Biochemist: This site asks a binder to cover small nonpolar side chains on a helix, satisfy the backbone of a strand and accommodate several arginines. The target is a helix-turn-helix protein from Hyphomicrobiales, and the binder is a nanobody.

Target sequence: MAGVNVVLGAQLKAARALAGWSQGDLAERSGVGRSTIRNFEAGQSTPQLANLQTLQRTLEAAGVEFTNGDAPGVRYLGPPRDTTA

Starting nanobody: QVQLVESGGGLVQAGGSLRLSCAASGLTSRIIAMGWFRQAPGKEREFVAAIIWNGGTFYADSVKGRFTISRDNSKNTQYLQMNSLKPEDTAVYYCAADLRGLSFGAGGYDYWGQGTQVTVSS

The two are predicted to dock like this:
């Protein structure tokens, strides 16, 4: 697969929410900087392709699928998680 | 089968508020996401807002700060509070739901209401 399906910061935010993760949790698990994640989700910047791929793989390992094309979004393939409960 | 019924649309002056409701019935599974799309005459249906089952909320840039989506899981009902309405918000508003995920495009939702008209006069 040559590209990534996570093209919108809002997709990343939705994926984190389904996984039950903070921006800090995602940064720790992916190795991508917290500010990179924050700026992408806010629509202020687009990370390098390698960072997008890493973020996508990290969230896919948590049971999230990213969709792209006419209906960008996320699907949750695993059981719900609630890290704040 | 899942059915979605919208209510709360109508005519309002610019600067006013409306609250849309969408009640889901016929559920056999948990709804992962519920959302609102809108379509103005001559335009494509566009994303407005969505909420996921665990409370995460998402908004189109054009409505951030003015619209608030919420969900009452005990009634399988979502609400869209629309404040500071502008003539540009005039559209048919559609409730949408999906059992597997959240999408920012209409094609990602399996279940749709029939729509409710919102008209904002200047």
């Amino acid at each position: 697969m040559a590209g990534v399906n996570v093209v919108l910061g809002a997709q990343l935010k939705a994926a984190r929410a389904l996984a039950g993760w903070s921006q800090g949790d995602l940064a720790e698990r992916s190795g991508v900087g917290r500010s990179t994640i924050r700026n992408f989700e806010a629509g202020q910047s687009t990370p390098q392709l390698a960072n997008l791929q890493t973020l996508q793989r990290t969230l896919e390992a948590a049971g999230v699928e990213f969709t792209n094309g006419d209906a960008p979004g996320v699907r949750y393939l695993g059981p719900p998680r609630d890290t704040t409960a | 089968q899942v059915q979605l019924v919208e209510s709360g649309g109508g005519l309002v002056q610019a600067g006013g508020s409306l609250r849309l409701s969408c009640a889901a019935s016929g559920l056999t599974s948990r709804i992962i996401a519920m959302g609102w799309f809108r379509q103005a005459p001559g335009k494509e249906r566009e994303f407005v807002a969505a909420i996921i089952w665990n409370g995460g909320t998402f908004y189109a840039d054009s409505v951030k700060g003015r619209f608030t989506i919420s969900r009452d899981n005990s009634k399988n009902t979502q609400y869209l509070q629309m404040n500071s309405l502008k003539p540009e918000d005039t559209a048919v508003y559609y409730c949408a739901a999906d059992l597997r995920g959240l999408s920012f495009g209409a094609g990602g939702y399996d279940y749709w209401g029939q729509g409710t008209q919102v008209t904002v006069s200047s």

Structural biologist: All the structures and effects here come from computation, not experiment. Numbering is sequential along each chain, with no antibody scheme. Each mutant is compared with the parent sequence, meaning the best design so far, which changes only when I say so.

Biochemist: The binder's W53, in CDR2, grazes target L18 and R81. How would you characterise the impact of W53L on the bound state?

Structural biologist: It is predicted to be greatly destabilised, with no reliable binding pose. Such light contacts don't explain the loss, though the broad indole may support the loop in a way leucine cannot.

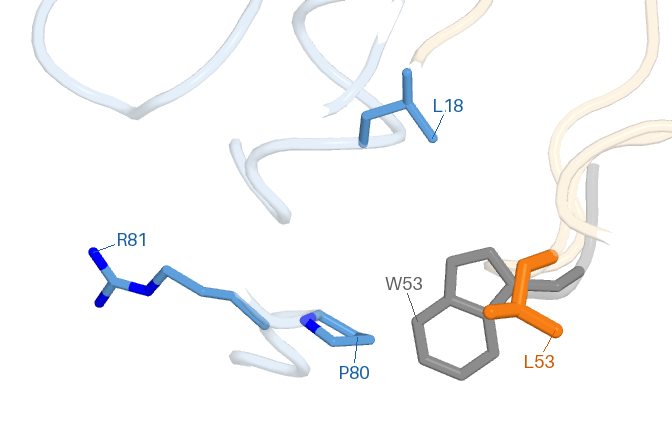
W53L beside target L18, P80 and R81, with the old side chain gray, the new one orange and target residues blue. The close-ups each come from a single predicted structure, whose polar contacts are dashed; the text counts only contacts that most of the models share.

Biochemist: In CDR3, R100 and L102 form backbone hydrogen bonds with target Y76 and V74 respectively, and R100 lies near the target's similarly charged R75. Briefly, how does R100Q with L102M change binding?

Structural biologist: It severely erodes predicted binding, and no convincing complex forms. Any relief of charge repulsion is apparently outweighed, but I can't blame either mutation alone.

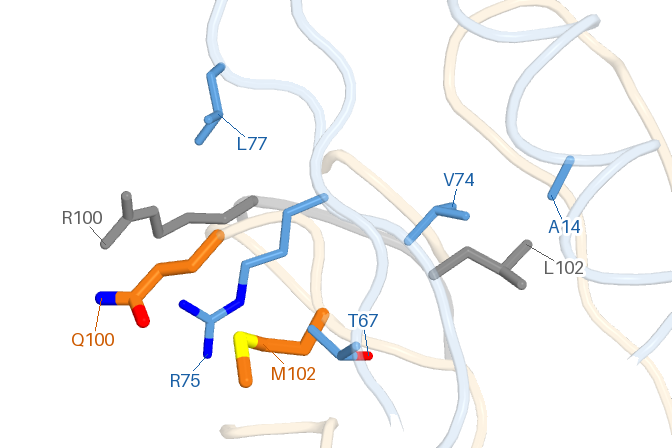
R100Q and L102M with target A14, V74, R75 and L77.

Biochemist: S103 in CDR3 hydrogen-bonds to the backbone of target A71 and P72. Would you estimate that S103T improves, impairs or maintains binding?

Structural biologist: The prediction is that it badly impairs it, leaving the nanobody's placement uncertain. Threonine keeps the hydroxyl, so its extra methyl may be awkward in this parent's loop.

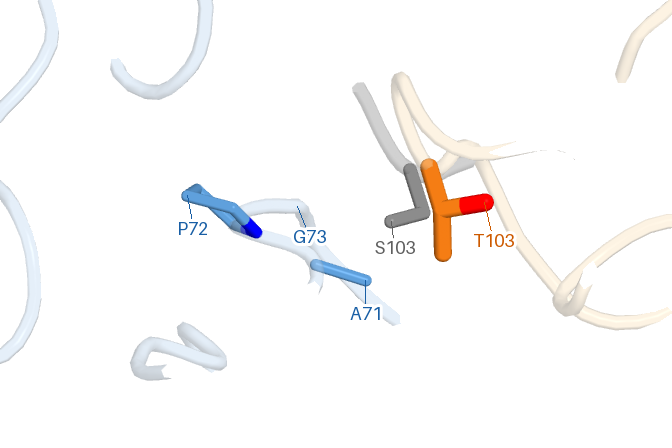
S103T with target A71, P72 and G73.

Biochemist: F58 in CDR2 rests against target K13 and A14. Is binding better after F58L, or not?

Structural biologist: No, it's computed to be far worse, without a dependable pose. A flat ring probably covers that stretch of helix better than a smaller, branched side chain.

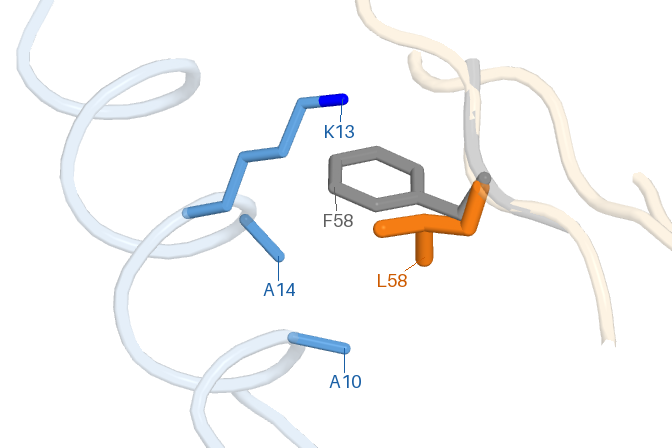
F58L with target A10, K13 and A14.

Biochemist: Imagine a mutant differing only by S103D, replacing the hydroxyl that bonds to target A71 and P72. How would its affinity compare?

Structural biologist: Its expected affinity is far lower, and no clear pose emerges. Aspartate cannot donate a side-chain hydrogen bond to backbone carbonyls, and its charge may be costly beside them.

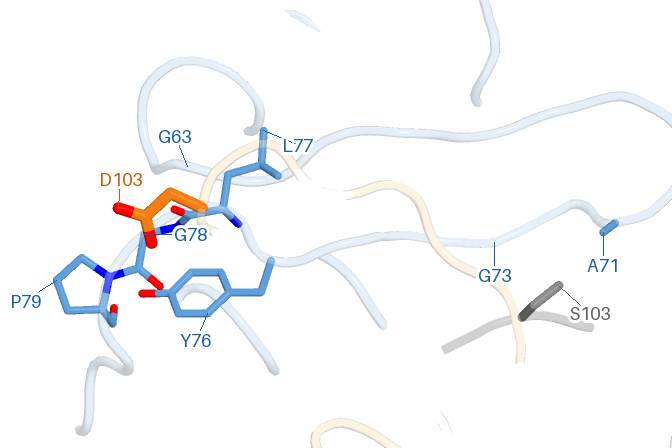
S103D with target A71, G73 and Y76.

Biochemist: Back to binder L102 and its backbone pairing with target V74. Quick check on L102I: gain, loss or wash?

Structural biologist: A predicted gain, so L102I enters the parent sequence. The same pairing persists, so the contacts don't explain it. Isoleucine's beta branch may favor the extended shape needed alongside a strand.

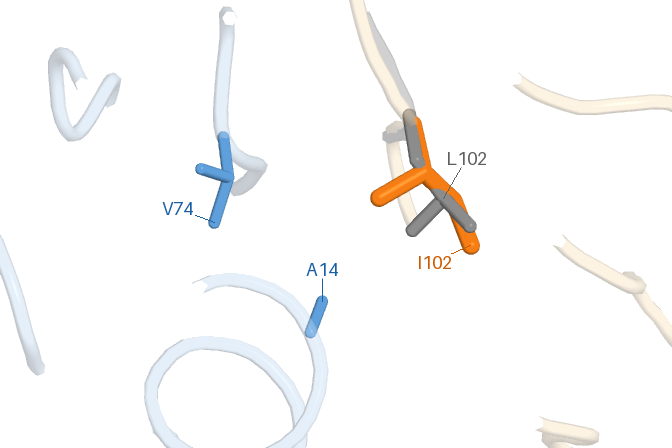
L102I with target A14 and V74.

Biochemist: With binder I102 now paired to target V74, what does I102K do to the bound state?

Structural biologist: The modelled bound state is strongly destabilised and has no well-defined arrangement. Lysine could offer the same backbone bond, but probably puts a charge into nonpolar surroundings near target A14 and V74.

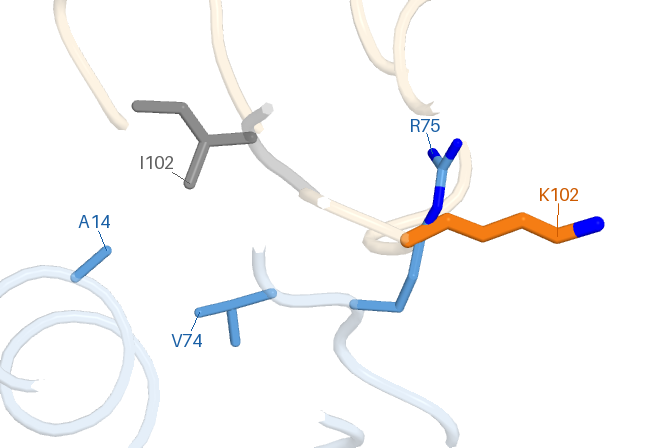
I102K with target A14, V74 and R75.

Biochemist: G105 in CDR3 brushes target D70, A71 and P72. How does G105I change binding?

Structural biologist: It sharply erodes computed binding, and the nanobody can't be placed with confidence. The loop may need glycine's flexibility, or simply lack room for isoleucine.

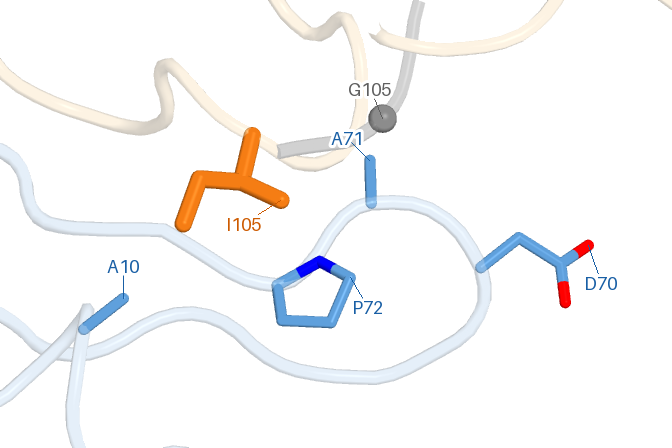
G105I with target D70, A71 and P72.

Biochemist: R30 in CDR1 only just reaches target P80. Is R30S likely to improve, impair or maintain binding?

Structural biologist: It's predicted to improve it, and R30S is carried forward. S30 lies against target R81 and hydrogen-bonds to its backbone. Binder W53 also settles against R81, while S103 loses its bonds to target A71 and P72. A small, neutral residue plausibly lets the target's arginine-bearing tail come closer.

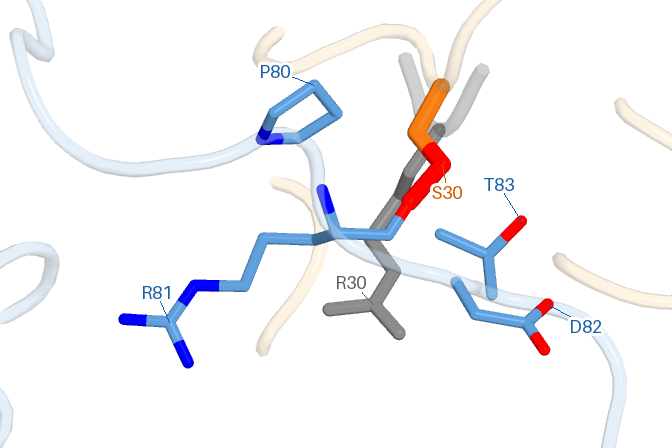
R30S with target P80, R81, D82 and T83.

Biochemist: I52 in CDR2 sits against A17 and L18 of the target helix. Is binding better after I52M?

Structural biologist: Better, yes, in the prediction, and M52 joins the parent sequence. It keeps both contacts and adds target A14, probably because its longer, flexible chain follows the helix surface. Binder I32 and W53 gain packing against target L18, and W53 against target T83, although binder N54 loses its hydrogen bond to the backbone of target A17.

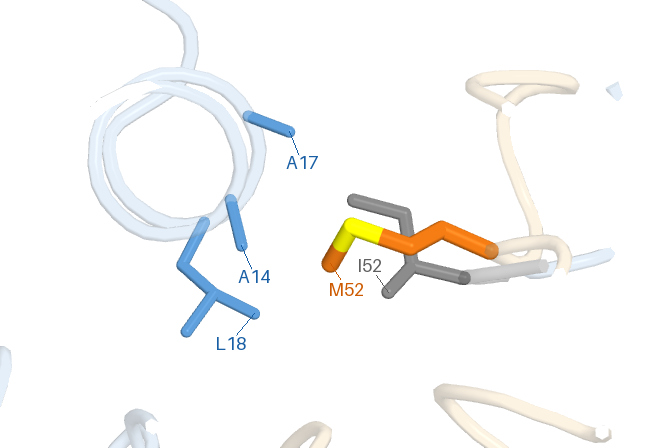
I52M with target A14, A17 and L18.

Biochemist: In CDR3, F104 covers target L8, A10 and Q11 and shares a backbone hydrogen bond with target P72, while G107 skims target A71. How would affinity compare with both F104V and G107Y?

Structural biologist: It's expected to be much lower, with no trustworthy pose. Valine may leave the ring's space empty, or tyrosine may crowd the loop; this mutant can't separate the two.

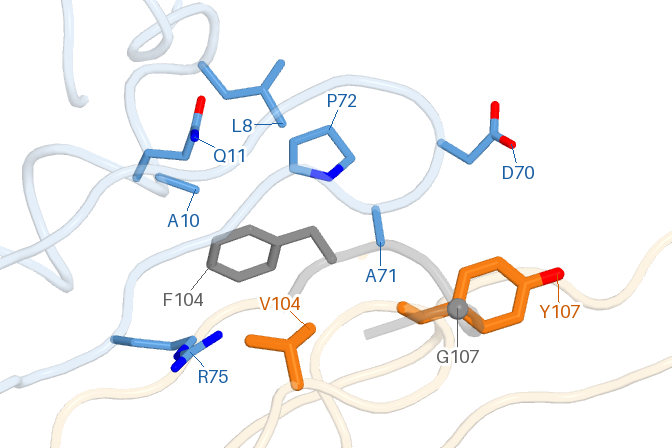
F104V and G107Y with target L8, A10, Q11, A71 and P72.

Biochemist: Binder M52 spans target A14, A17 and L18. Is M52L a gain, a loss or a wash?

Structural biologist: A computed loss. Leucine makes only glancing contact with target A14 and A17 and no longer packs against L18, which suggests that reach matters here as well as hydrophobicity.

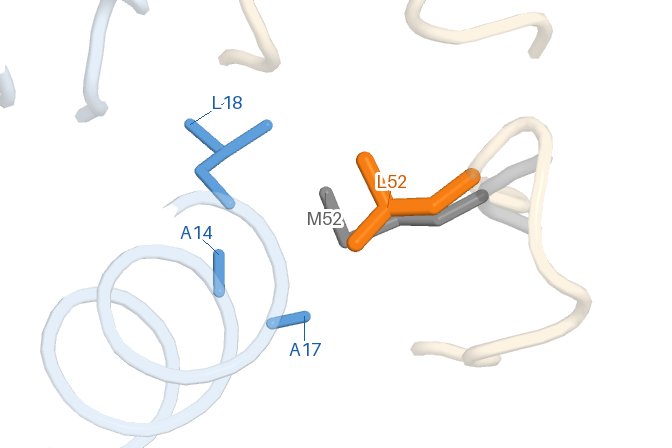
M52L with target A14, A17 and L18.

Biochemist: Neither D98 nor Y109 in CDR3 touches the target consistently. How do D98F and Y109W together affect the bound state?

Structural biologist: It is stabilised in the model, and both enter the parent sequence. F98 packs against target R75, while W109 has no persistent contact. Binder framework residue N73 gains contact with target T84, and the bonds from binder S103 to target A71 and P72, which come and go between models, drop out. An aromatic face against arginine is a plausible benefit, but neither mutation is tested alone.

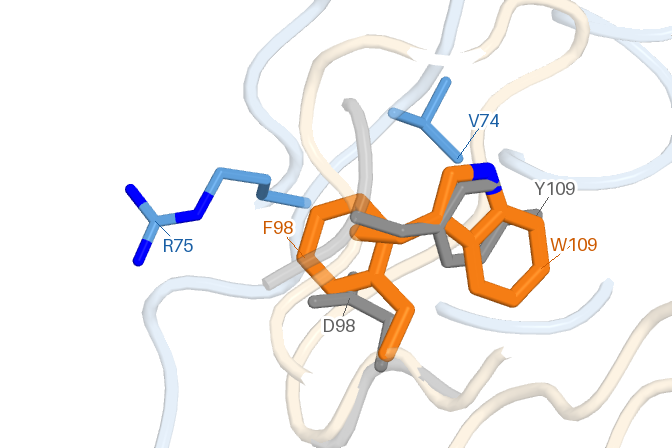
D98F and Y109W with target V74 and R75.

Biochemist: The ring of binder F104 lies on target L8, A10 and Q11. How does F104Y change binding?

Structural biologist: It erodes predicted binding heavily, leaving no credible pose. Tyrosine adds only a hydroxyl, so the ring's tip probably sits somewhere too tight or too nonpolar for it.

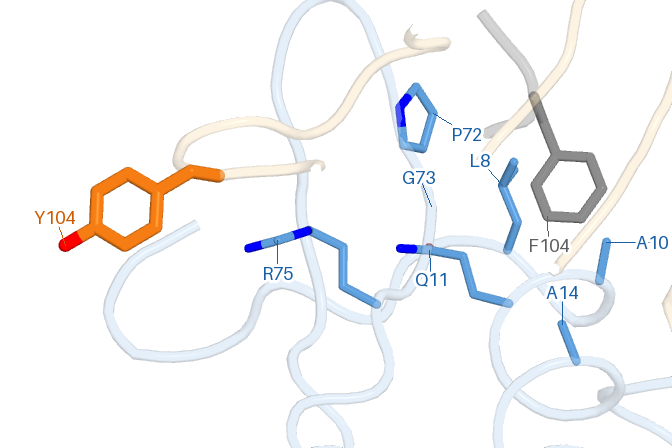
F104Y with target L8, A10, Q11 and P72.

Biochemist: Binder I102 still pairs with the backbone of target V74. What is your estimate for I102F?

Structural biologist: It likely impairs binding severely, going by the model. F102 keeps the pairing and adds packing on target A14 and V74, but binder I31 loses its hydrogen bond to target T83, and binder N73 its packing on target T83 and T84. The bulky ring may shift the nanobody enough to loosen the tail.

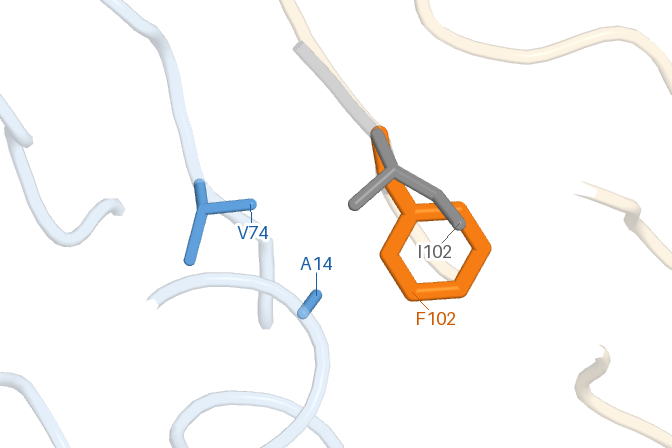
I102F with target A14 and V74.

Biochemist: And F104M, replacing the binder's ring against target L8, A10 and Q11: is binding better, or not?

Structural biologist: No, it's predicted to be much worse. M104 retains target L8, A10 and the backbone bond to P72, but loses Q11. Binder I31 and N73 also lose contacts with target T83. A flexible chain apparently can't reproduce the ring's fit.

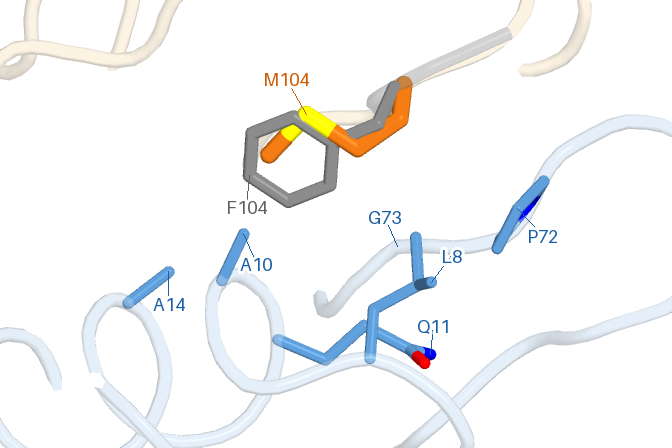
F104M with target L8, A10, Q11 and P72.

Biochemist: Binder S103 now only lightly touches target A71, P72 and G73. Imagine S103T in this parent sequence. How would affinity compare?

Structural biologist: Predicted affinity is roughly unchanged, so serine stays. T103 packs against target A71 and G73 without evident benefit. The same mutation is very damaging in the starting design, so perhaps this position matters less once other contacts support the interface.

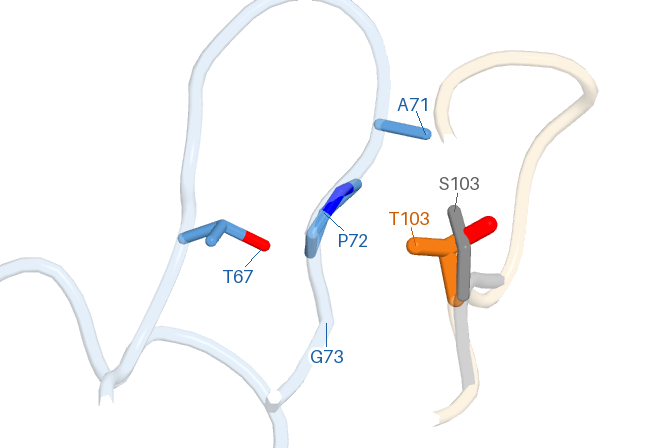
S103T with target T67, A71, P72 and G73.

Biochemist: I32 in CDR1 leans on target L18 and R81, and G101 in CDR3 grazes target V74 and R75. I32K with G101L: gain, loss or wash?

Structural biologist: A large predicted loss, with no settled pose. Lysine brings positive charge near target R81 and nonpolar L18, while leucine may crowd the strand pairing. Either or both could be responsible.

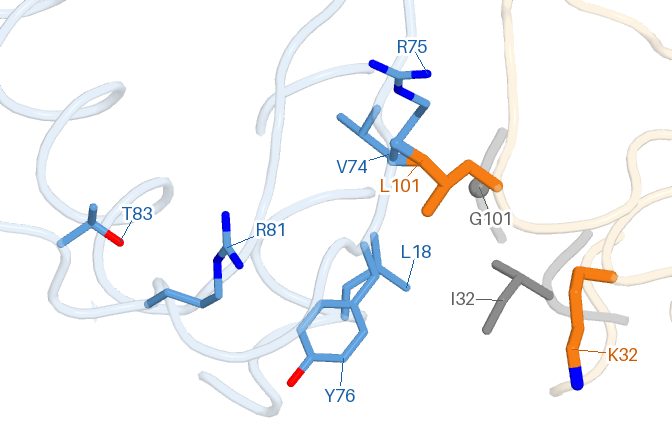
I32K and G101L with target L18, V74, R75 and R81.

Biochemist: Which design comes out best overall?

Structural biologist: The one carrying R30S, I52M, D98F, L102I and Y109W. It is predicted to bind far better than the start, with a confidently modelled interface.

Final nanobody: QVQLVESGGGLVQAGGSLRLSCAASGLTSSIIAMGWFRQAPGKEREFVAAIMWNGGTFYADSVKGRFTISRDNSKNTQYLQMNSLKPEDTAVYYCAAFLRGISFGAGGWDYWGQGTQVTVSS

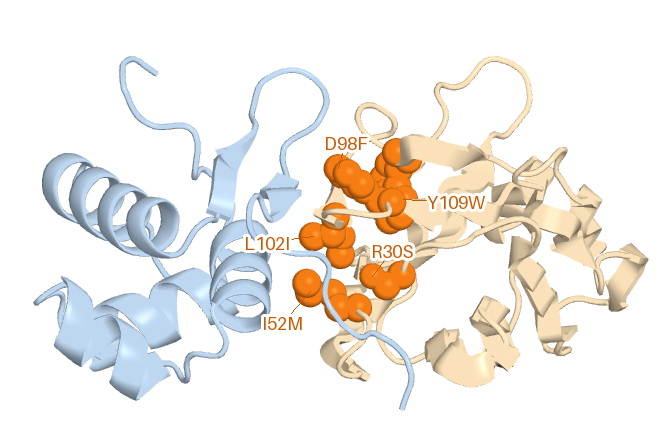
The whole final complex, with the target pale blue, the binder pale orange and side chains that differ from the start as orange spheres.

Biochemist: So what does this target want from a binder?

Structural biologist: The predictions favor holding its strand, helix and tail together. Along the strand and adjoining loop, binder R100, I102 and F104 make backbone hydrogen bonds with target Y76, V74 and P72. Position 102 does best with a medium-sized, beta-branched hydrophobic residue, and 104 with phenylalanine. Nearby, binder F98 meets target R75, though its benefit is seen only together with W109.

On the helix, they favor broad nonpolar cover: aromatic rings at binder 53 and 58, and methionine's reach at 52. At the tail, they favor a small, neutral serine at binder 30 beside target R81, with binder I31 and N73 holding target T83.

They argue against charge or a bulky ring at binder 102, aspartate at 103, tyrosine or methionine at 104, bulk at 105, and leucine at 52, 53 or 58. Extra local packing is also a poor trade when it costs the contacts with the target's tail.